A binder for this site on the regulatory protein RecX from Parolsenella faced a mixed chemical problem. A tryptophan and several valines lay among serines, arginines and acidic residues, so covering the nonpolar surface risked stripping water from polar groups that would then need new partners.

The target sequence, possibly a single domain of the protein, was: MRTLSDECAWSKLVDLVSRRDYSQKEAAGRLVREGFSRDCASRAVERGVASRVVNDARFAEYFVRAKVSAGWGPMRIERELSRRGVPIEDVPGWPDEFFGDEGPTQRARELIERKPVPRENAYPKLVRFLVSRGFSLSVAKDVVSERLARDGDT

The starting minibinder, 85 residues long, was: MSKKEKEDLELFEDFVVFLLDFLRKHGRKQKKPIQKLLEVPVEDGKALKKAMKKLYEKLSKSKGFRDMMEANPDLKKRLEDYIKE

Predicted starting complex, target first:
């Protein structure tokens, strides 16, 4: 049995997904923030799963590919996907298949090439930049050391 | 559930994914007709087929829909075969 609030939540859910995919958790949370009760939001999301309007695996694939393209490192992607209710363990081939043949380290090198070298405290600033993008500390240290050694030779 | 019923559900699911992509790219104005399809009980195969046919024919008047369907020829063939049955 569907109430008026249920039909309003459903209409809002369809409007949300007409813009992009949502995870079940993100969709339910957004409906609650729009003023629907937790039960009403849950029923709308269950209806969305049954009709394939909501699908966590589809969301995760899109999210990961979009964030790799946006320059996020693996650790940030994993954390933000988990916040949206999808564990990274449910993403087949992660991370290697998503970062190309050369992997996350090469992506970090590409990002650092475009970053101006600070006039002061370059090493810790550039390491912090890569870590904030979601690259591991070991990757960030290696990539920044390479970049600064090259500039020192010039 | 029979082999044919499974195939029809898979087709419906694939069409839903296509329709969401269509809404995002070309067809947010078509939200209400798509919502109406999504309200049809999937267990009612006659009602579902009728609704899918009606929506397919309606949206095929849109160039954006036709262009996207041409980029998905396997789905197009499956839908057209299903509708003609």
């Amino acid at each position: 049995m569907r109430t008026l609030s249920d039909e309003c939540a459903w209409s809002k859910l369809v409007d949300l997904v007409s813009r992009r995919d949502y995870s079940q958790k993100e969709a339910a949370g957004r409906l609650v923030r729009e003023g629907f009760s937790r039960d009403c939001a849950s029923r709308a999301v269950e209806r969305g799963v049954a009709s394939r309007v909501v699908n966590d695996a589809r969301f995760a694939e899109y999210f990961v590919r979009a964030k790799v393209s946006a320059g996020w490192g693996p650790m940030r992607i994993e954390r933000e996907l988990s916040r949206r209710g999808v564990p990274i363990e449910d993403v087949p081939g992660w991370p290697d298949e998503f970062f190309g043949d050369e992997g996350p380290t090469q992506r970090a090198r590409e990002l650092i090439e475009r970053k101006p070298v600070p006039r002061e405290n370059a090493y810790p600033k550039l390491v912090r930049f890569l870590v904030s993008r979601g690259f591991s500390l070991s990757v960030a240290k290696d990539v920044v050391s390479e970049r600064l050694a090259r500039d020192g030779d010039t | 559930m029979s082999k044919k019923e499974k195939e029809d559900l898979e087709l419906f699911e694939d069409f839903v994914v296509f329709l969401l992509d269509f809404l995002r790219k070309h067809g947010r104005k078509q939200k209400k007709p798509i919502q109406k399809l999504l309200e049809v009980p999937v267990e009612d195969g006659k009602a579902l087929k009728k609704a899918m046919k009606k929506l397919y024919e309606k949206l095929s008047k849109s160039k954006g829909f036709r262009d996207m369907m041409e980029a998905n020829p396997d789905l197009k063939k499956r839908l057209e075969d299903y509708i003609k049955e």

All structures and outcomes described here were predicted by computation, and none was measured. Each set of mutations was made in the binder's working design, the best so far, and was carried forward only if it improved on it.

The first design changed leucine 20 to glutamate and arginine 28 to histidine. Predicted affinity fell sharply, and no reliable pose emerged. Leu20, on the binder's first helix, had rested against target Val53, whereas Arg28, in a loop, had only grazed target Ser18. Placing a charge beside a valine was a plausible cause, although neither mutation was tested alone.

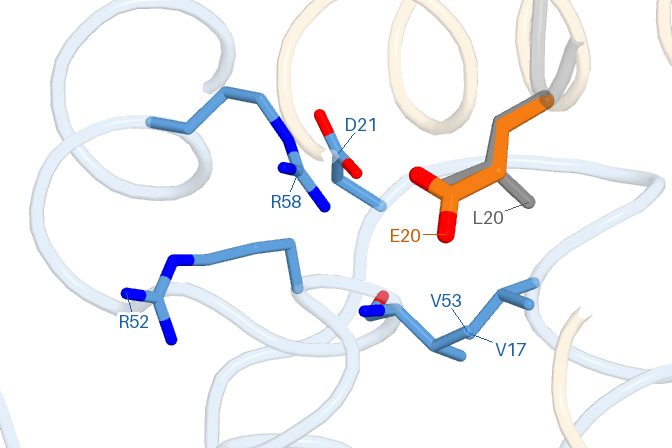
Leucine 20 to glutamate is overlaid on the earlier pose near target Val17 and Val53, with the old side chain gray, the new orange and target residues blue. Dashes in these pictures mark polar contacts in a single prediction; the discussion ignores those that don't recur across predictions.

Changing glutamine 35 to arginine and leucine 38 to phenylalanine left predicted affinity essentially unchanged. Both second-helix positions kept their target partners, Val14 for the former and Trp10 and Val53 for the latter, although binder Leu23 lost touch with target Ser18.

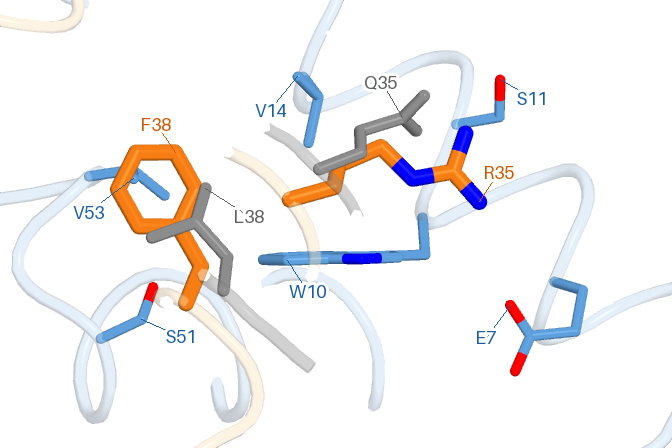
Glutamine 35 to arginine and leucine 38 to phenylalanine appear with target Trp10, Val14 and Val53.

With arginine 24 to methionine and lysine 31 to glutamate, the design was far inferior by the score and could not be placed confidently. Binder Arg24 had formed a salt bridge with target Asp21, as had Lys31 with target Asp15. Neither replacement could pair with an aspartate, and glutamate might have repelled one.

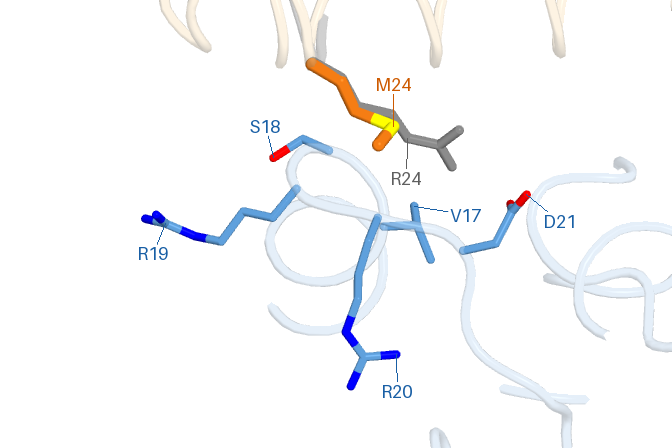
Arginine 24 to methionine is overlaid on the earlier pose beside target Val17 through Asp21.

Mutating only arginine 24 to glutamine lowered predicted affinity and left the pose uncertain. Besides its salt bridge, the arginine had hydrogen-bonded to the backbone of target Val17 and lain against target Arg19 and Arg20. The shorter, neutral glutamine probably could not do all this.

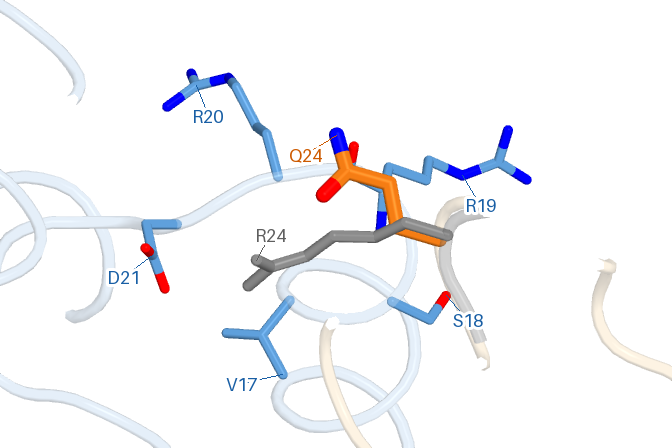
Arginine 24 to glutamine is superimposed on the earlier pose near target Val17 through Asp21.

On changing phenylalanine 12 to tyrosine, predicted affinity rose greatly, and this became the working design. The first-helix phenylalanine had scarcely reached target Ser51. Tyrosine hydrogen-bonded to that residue's backbone and packed against both it and target Arg52, suggesting that the added hydroxyl anchored the ring to this loop. Binder Leu9, Glu13 and Val16 also gained contacts, although Arg24 lost its backbone hydrogen bond and salt bridge.

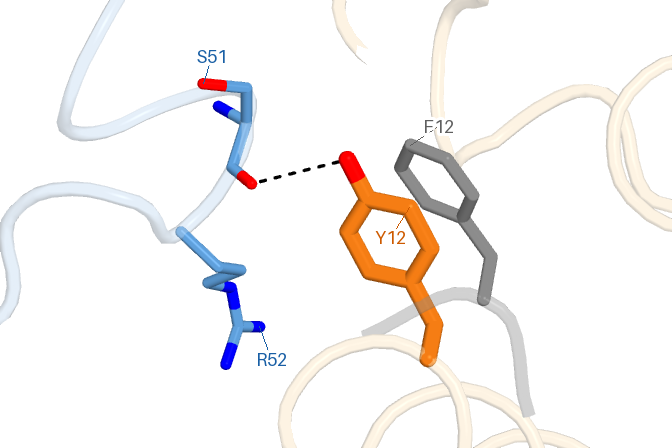
Phenylalanine 12 to tyrosine is shown with target Ser51 and Arg52.

The design carrying glutamate 39 to methionine was inferior by the score. Glutamate had only brushed target Arg47, while methionine settled against target Glu7 and Trp10. However, the pose shifted and binder Tyr12 lost its hydrogen bond, so the new packing may have cost more than it supplied.

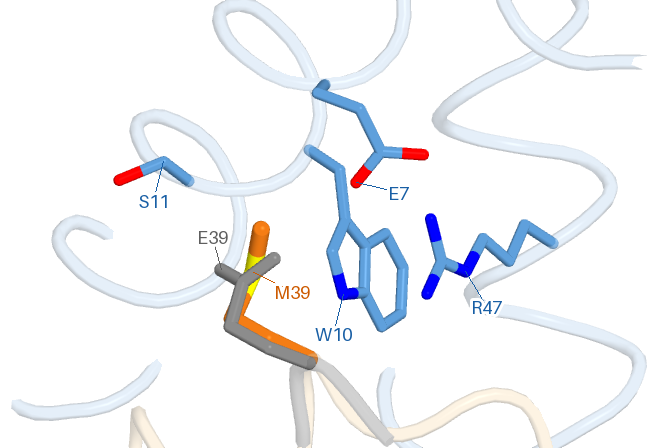
Glutamate 39 to methionine appears near target Glu7, Trp10 and Arg47, with the old binder overlaid on the new pose.

Together, glutamate 13 to leucine, valine 16 to tyrosine and leucine 38 to valine brought a large fall in predicted affinity. The original residues had engaged the target's Arg52 and Val53 region and Trp10. The binder now lay on a different surface, around target Tyr123 and Arg128, whose contacts apparently made a poor substitute.

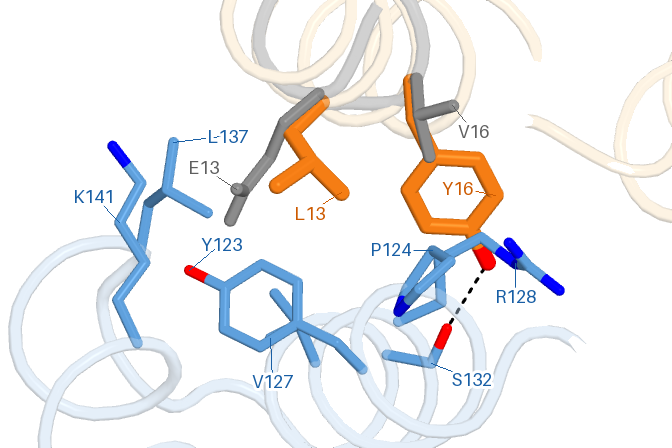
Glutamate 13 to leucine and valine 16 to tyrosine appear in the new pose near target Tyr123, Arg128 and Ser132.

Combining tyrosine 12 to leucine with glutamate 13 to glutamine gave a design much inferior by the score. Leucine made no lasting contact, and glutamine stayed against target Arg52 without the glutamate's hydrogen bond to target Asn55 or salt bridge to target Arg58. Binder Arg24 regained its polar contacts, which evidently did not compensate.

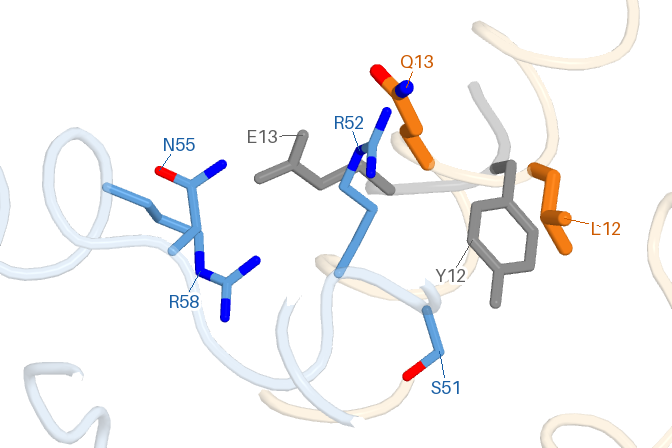
Tyrosine 12 to leucine and glutamate 13 to glutamine are drawn with target Ser51, Arg52, Asn55 and Arg58.

The next design changed glutamate 13 to threonine, glutamine 35 to alanine and leucine 38 to serine. Predicted affinity dropped steeply, with no dependable pose. All three side chains became smaller, probably weakening the polar links at position 13 and uncovering target Trp10, Val14 and Val53.

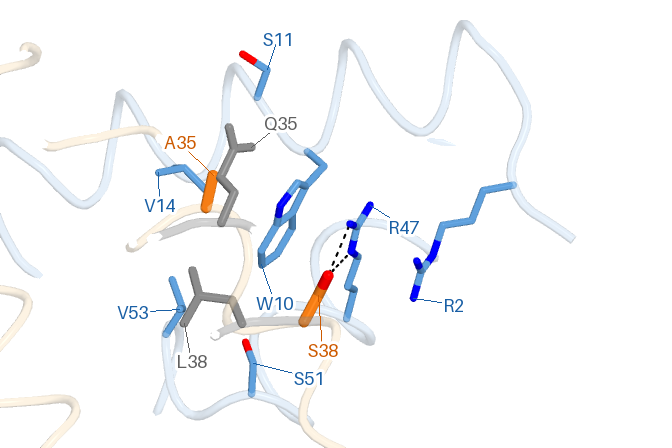
Glutamine 35 to alanine and leucine 38 to serine appear with target Trp10, Val14 and Val53.

Glutamate 13 to histidine, leucine 20 to tyrosine and arginine 24 to glutamate made the binder far inferior by the score and left its placement unresolved. Leu20 had fitted among target Val17, Ser18 and Val53, where tyrosine may have been too bulky. The altered charges at the other two positions could equally have mattered.

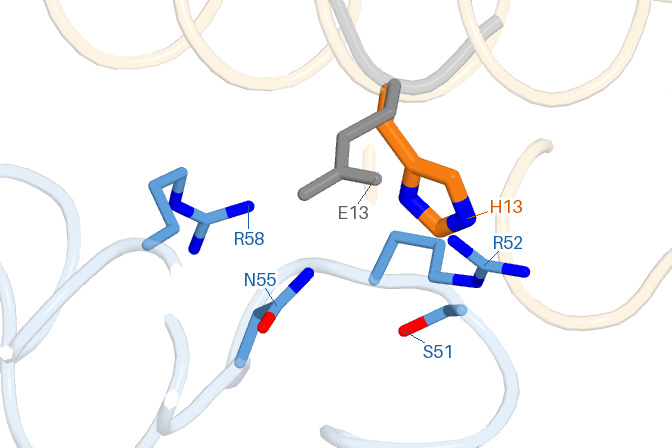
Glutamate 13 to histidine is overlaid on the earlier pose near target Arg52, Asn55 and Arg58.

After leucine 9 to phenylalanine, glutamate 13 to lysine and leucine 20 to phenylalanine, predicted affinity fell. Binder Phe20 kept the leucine's partners and added target Val14, but Phe9 gave up the packing on target Arg52, and Lys13 set a positive charge beside that arginine. Binder Tyr12 also lost its hold on the loop, which may have outweighed the gains.

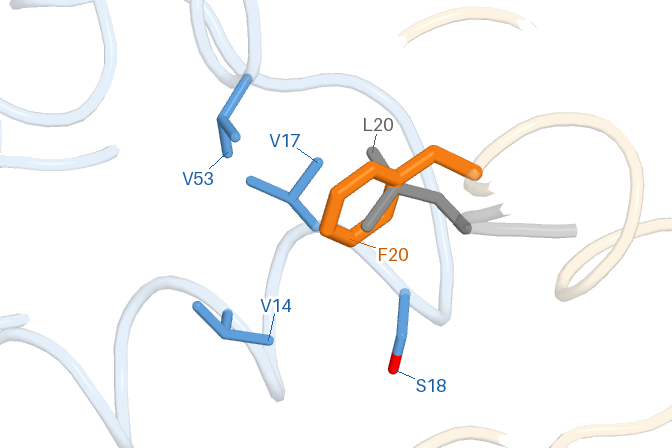
Leucine 20 to phenylalanine is shown among target Val14, Val17, Ser18 and Val53.

Pairing arginine 24 to tyrosine with leucine 38 to phenylalanine proved superior by the score, and both entered the working design. Tyrosine lay against target Ser18 and Arg19, as arginine had. Phenylalanine kept target Trp10, Ser51 and Val53 and also reached Val14. Broader nonpolar coverage may have helped, but the same ring had brought no gain in an earlier pairing, and neither mutation could be credited alone.

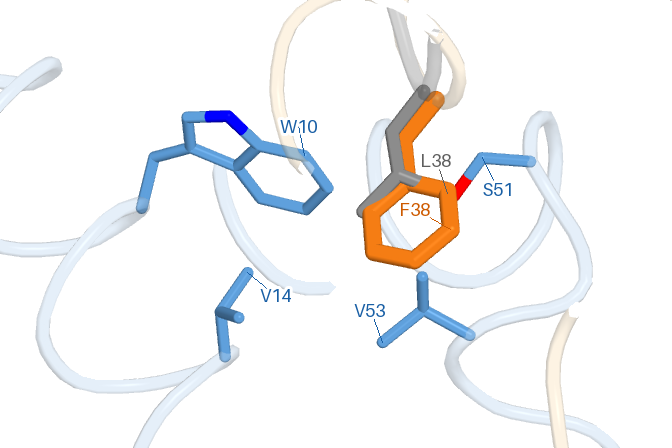
Leucine 38 to phenylalanine is drawn with target Trp10, Val14, Ser51 and Val53.

With leucine 9 to tyrosine, phenylalanine 38 to histidine and glutamate 39 to serine, predicted affinity fell heavily and the pose became uncertain. Leu9 had been only marginally in contact by then. Likelier causes were the more polar ring facing target Trp10 and Val53, and the removal of a salt bridge that Glu39 had been making with target Arg47.

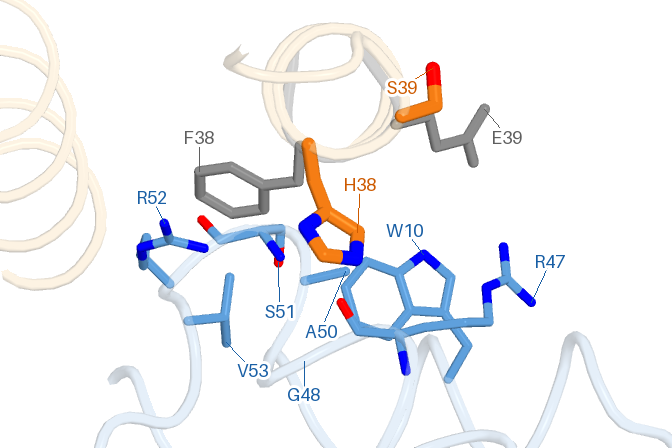
Phenylalanine 38 to histidine and glutamate 39 to serine are overlaid on the earlier pose near target Trp10, Arg47 and Val53.

The single mutation of lysine 31 to leucine was far inferior by the score. This second-helix lysine had hydrogen-bonded to the side chain and backbone of target Ser11 and paired with target Asp15. Leucine merely skimmed target Val14, apparently offering little in exchange in this setting.

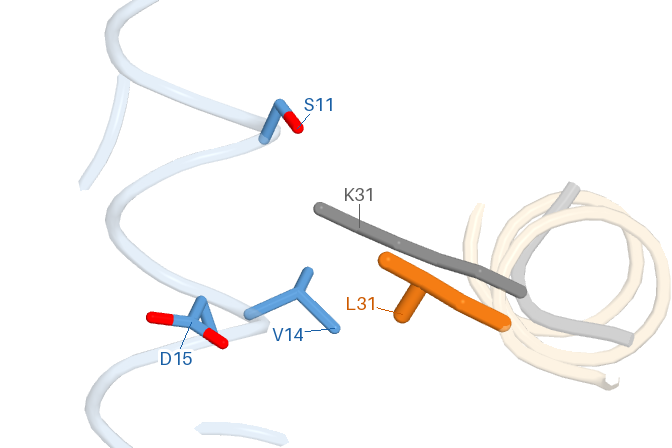
Lysine 31 to leucine appears beside target Ser11, Val14 and Asp15.

Changing leucine 9 to isoleucine, tyrosine 12 to phenylalanine and tyrosine 24 to arginine lowered predicted affinity greatly. Position 9 remained peripheral, and Arg24 recovered its bonds to target Val17 and Asp21. Phe12 still touched target Arg52 but could not hydrogen-bond to target Ser51. Given the earlier single mutation there, the missing hydroxyl was the likeliest explanation.

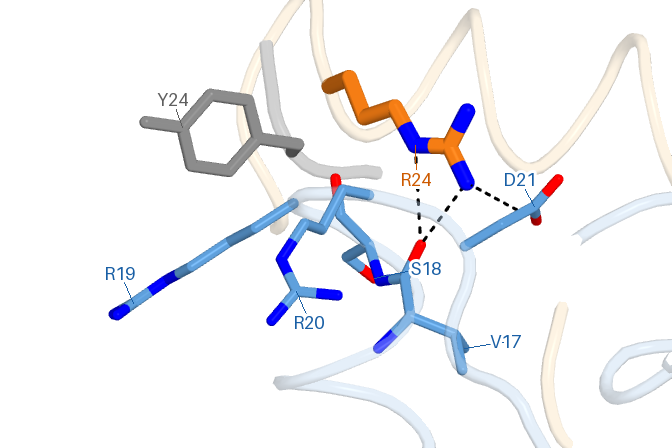
Tyrosine 24 to arginine is shown with target Val17 through Asp21.

Another design combined tyrosine 24 to arginine, lysine 31 to leucine and phenylalanine 38 to tryptophan. Predicted affinity rose, making it the working design. Where tyrosine had only packed, Arg24 hydrogen-bonded to the backbones of target Val17 and Arg20 and formed a salt bridge with target Asp21. Trp38 covered target Trp10, Val14 and Val53, and Leu31 now sat against target Val14 and Ser18. A mutation that was costly alone was thus accommodated, perhaps because its companions changed how the helix was seated.

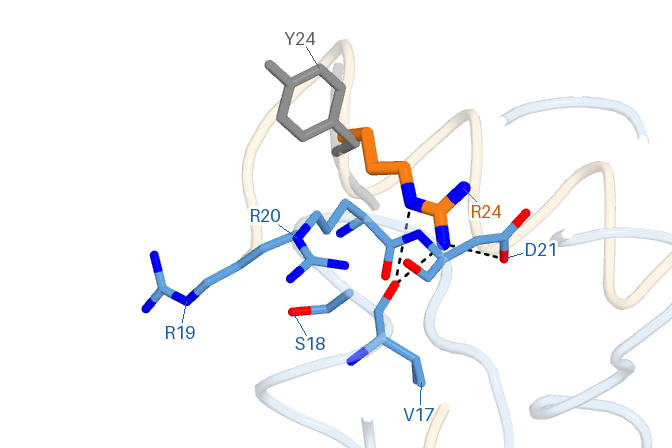
Tyrosine 24 to arginine appears near target Val17, Arg20 and Asp21, with the old binder overlaid on the new pose.

Arginine 24 to lysine, together with glutamate 39 to tryptophan, was much inferior by the score. Lysine kept the charge but lost the backbone hydrogen bonds and salt bridge, suggesting that arginine's branched guanidinium group mattered here. Trp39 lay against target Trp10 and Arg47 but lacked the glutamate's hydrogen bond to Trp10, so either mutation could have contributed.

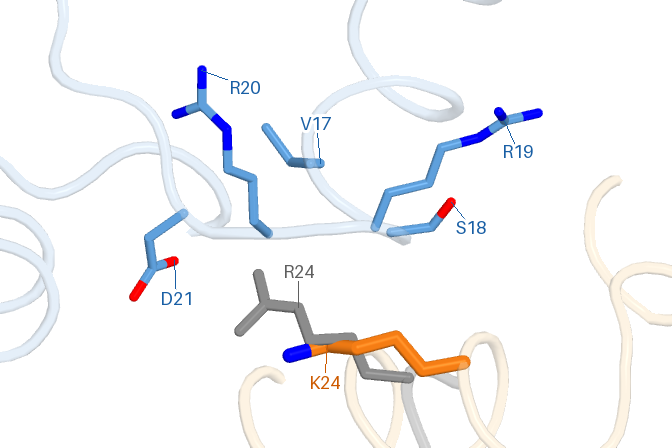
Arginine 24 to lysine is drawn beside target Val17 through Asp21.

On mutating arginine 28 to lysine and glutamate 39 to lysine, predicted affinity fell. Lys28 preserved a salt bridge with target Asp15 but not the arginine's hydrogen bond to target Ser18. Position 39 lost contact with target Trp10, as did binder Trp38, so the cost may have been spread over both regions.

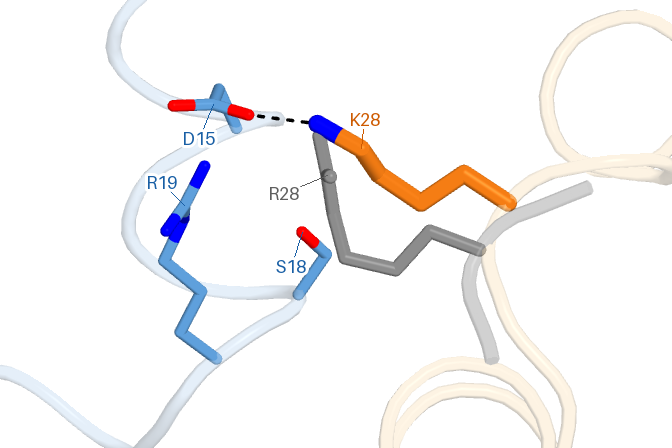
Arginine 28 to lysine appears with target Asp15, Ser18 and Arg19.

The combination of arginine 24 to threonine, arginine 28 to tyrosine and tryptophan 38 to tyrosine was far inferior by the score and yielded no trustworthy pose. It removed the binder's charged partners for target Asp21 and Asp15 and put a smaller ring over the nonpolar patch. These effects could not be separated.

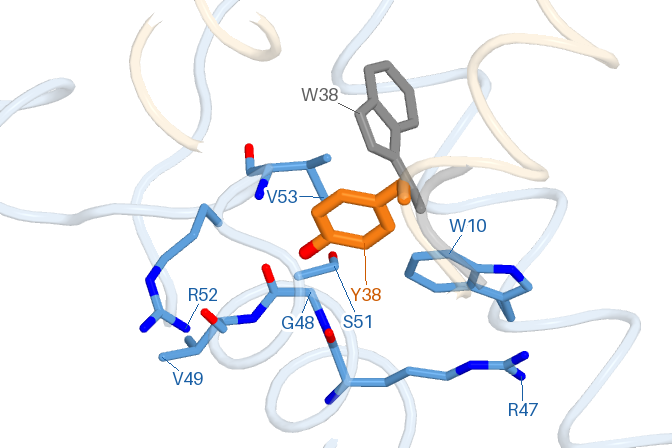
Tryptophan 38 to tyrosine is overlaid on the earlier pose near target Trp10, Ser51 and Val53.

The best design overall therefore differed from the start by phenylalanine 12 to tyrosine, lysine 31 to leucine and leucine 38 to tryptophan. Its predicted affinity was far higher, and its interface was modelled with confidence.

Its sequence was: MSKKEKEDLELYEDFVVFLLDFLRKHGRKQLKPIQKLWEVPVEDGKALKKAMKKLYEKLSKSKGFRDMMEANPDLKKRLEDYIKE

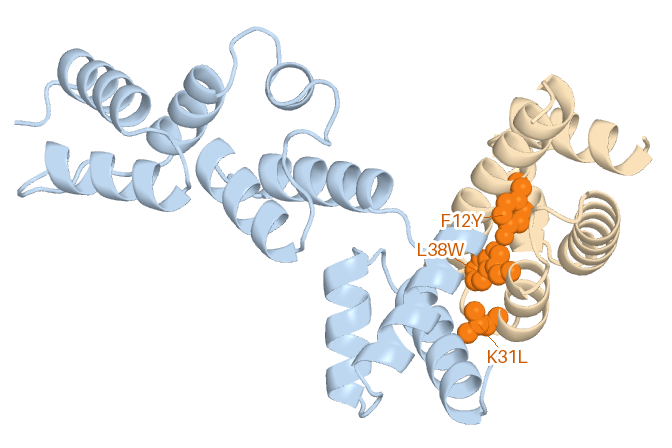
The whole final complex shows the target in pale blue, the binder in pale orange and side chains that differ from the start as orange spheres.

Against this target, the predictions most clearly favored tyrosine at binder position 12, hydrogen-bonded to the backbone of target Ser51. Less directly, they supported Glu13 beside target Arg52, nonpolar Val16 and Leu20 against the target's valines, and a large hydrophobic residue at 38 over target Trp10, Val14 and Val53. Around this core, the preferred design placed Arg24 and Arg28 opposite target Asp21 and Asp15, and Glu39 by target Trp10, although tyrosine also served at 24. Position 31 suited lysine, or leucine when accompanied by Arg24 and Trp38. The predictions disfavored losing the Tyr12 hydroxyl, glutamine at 24 and methionine at 39, as well as combinations that put a negative charge at 20, 24 or 31, a positive charge at 13, or a small or polar side chain at 38.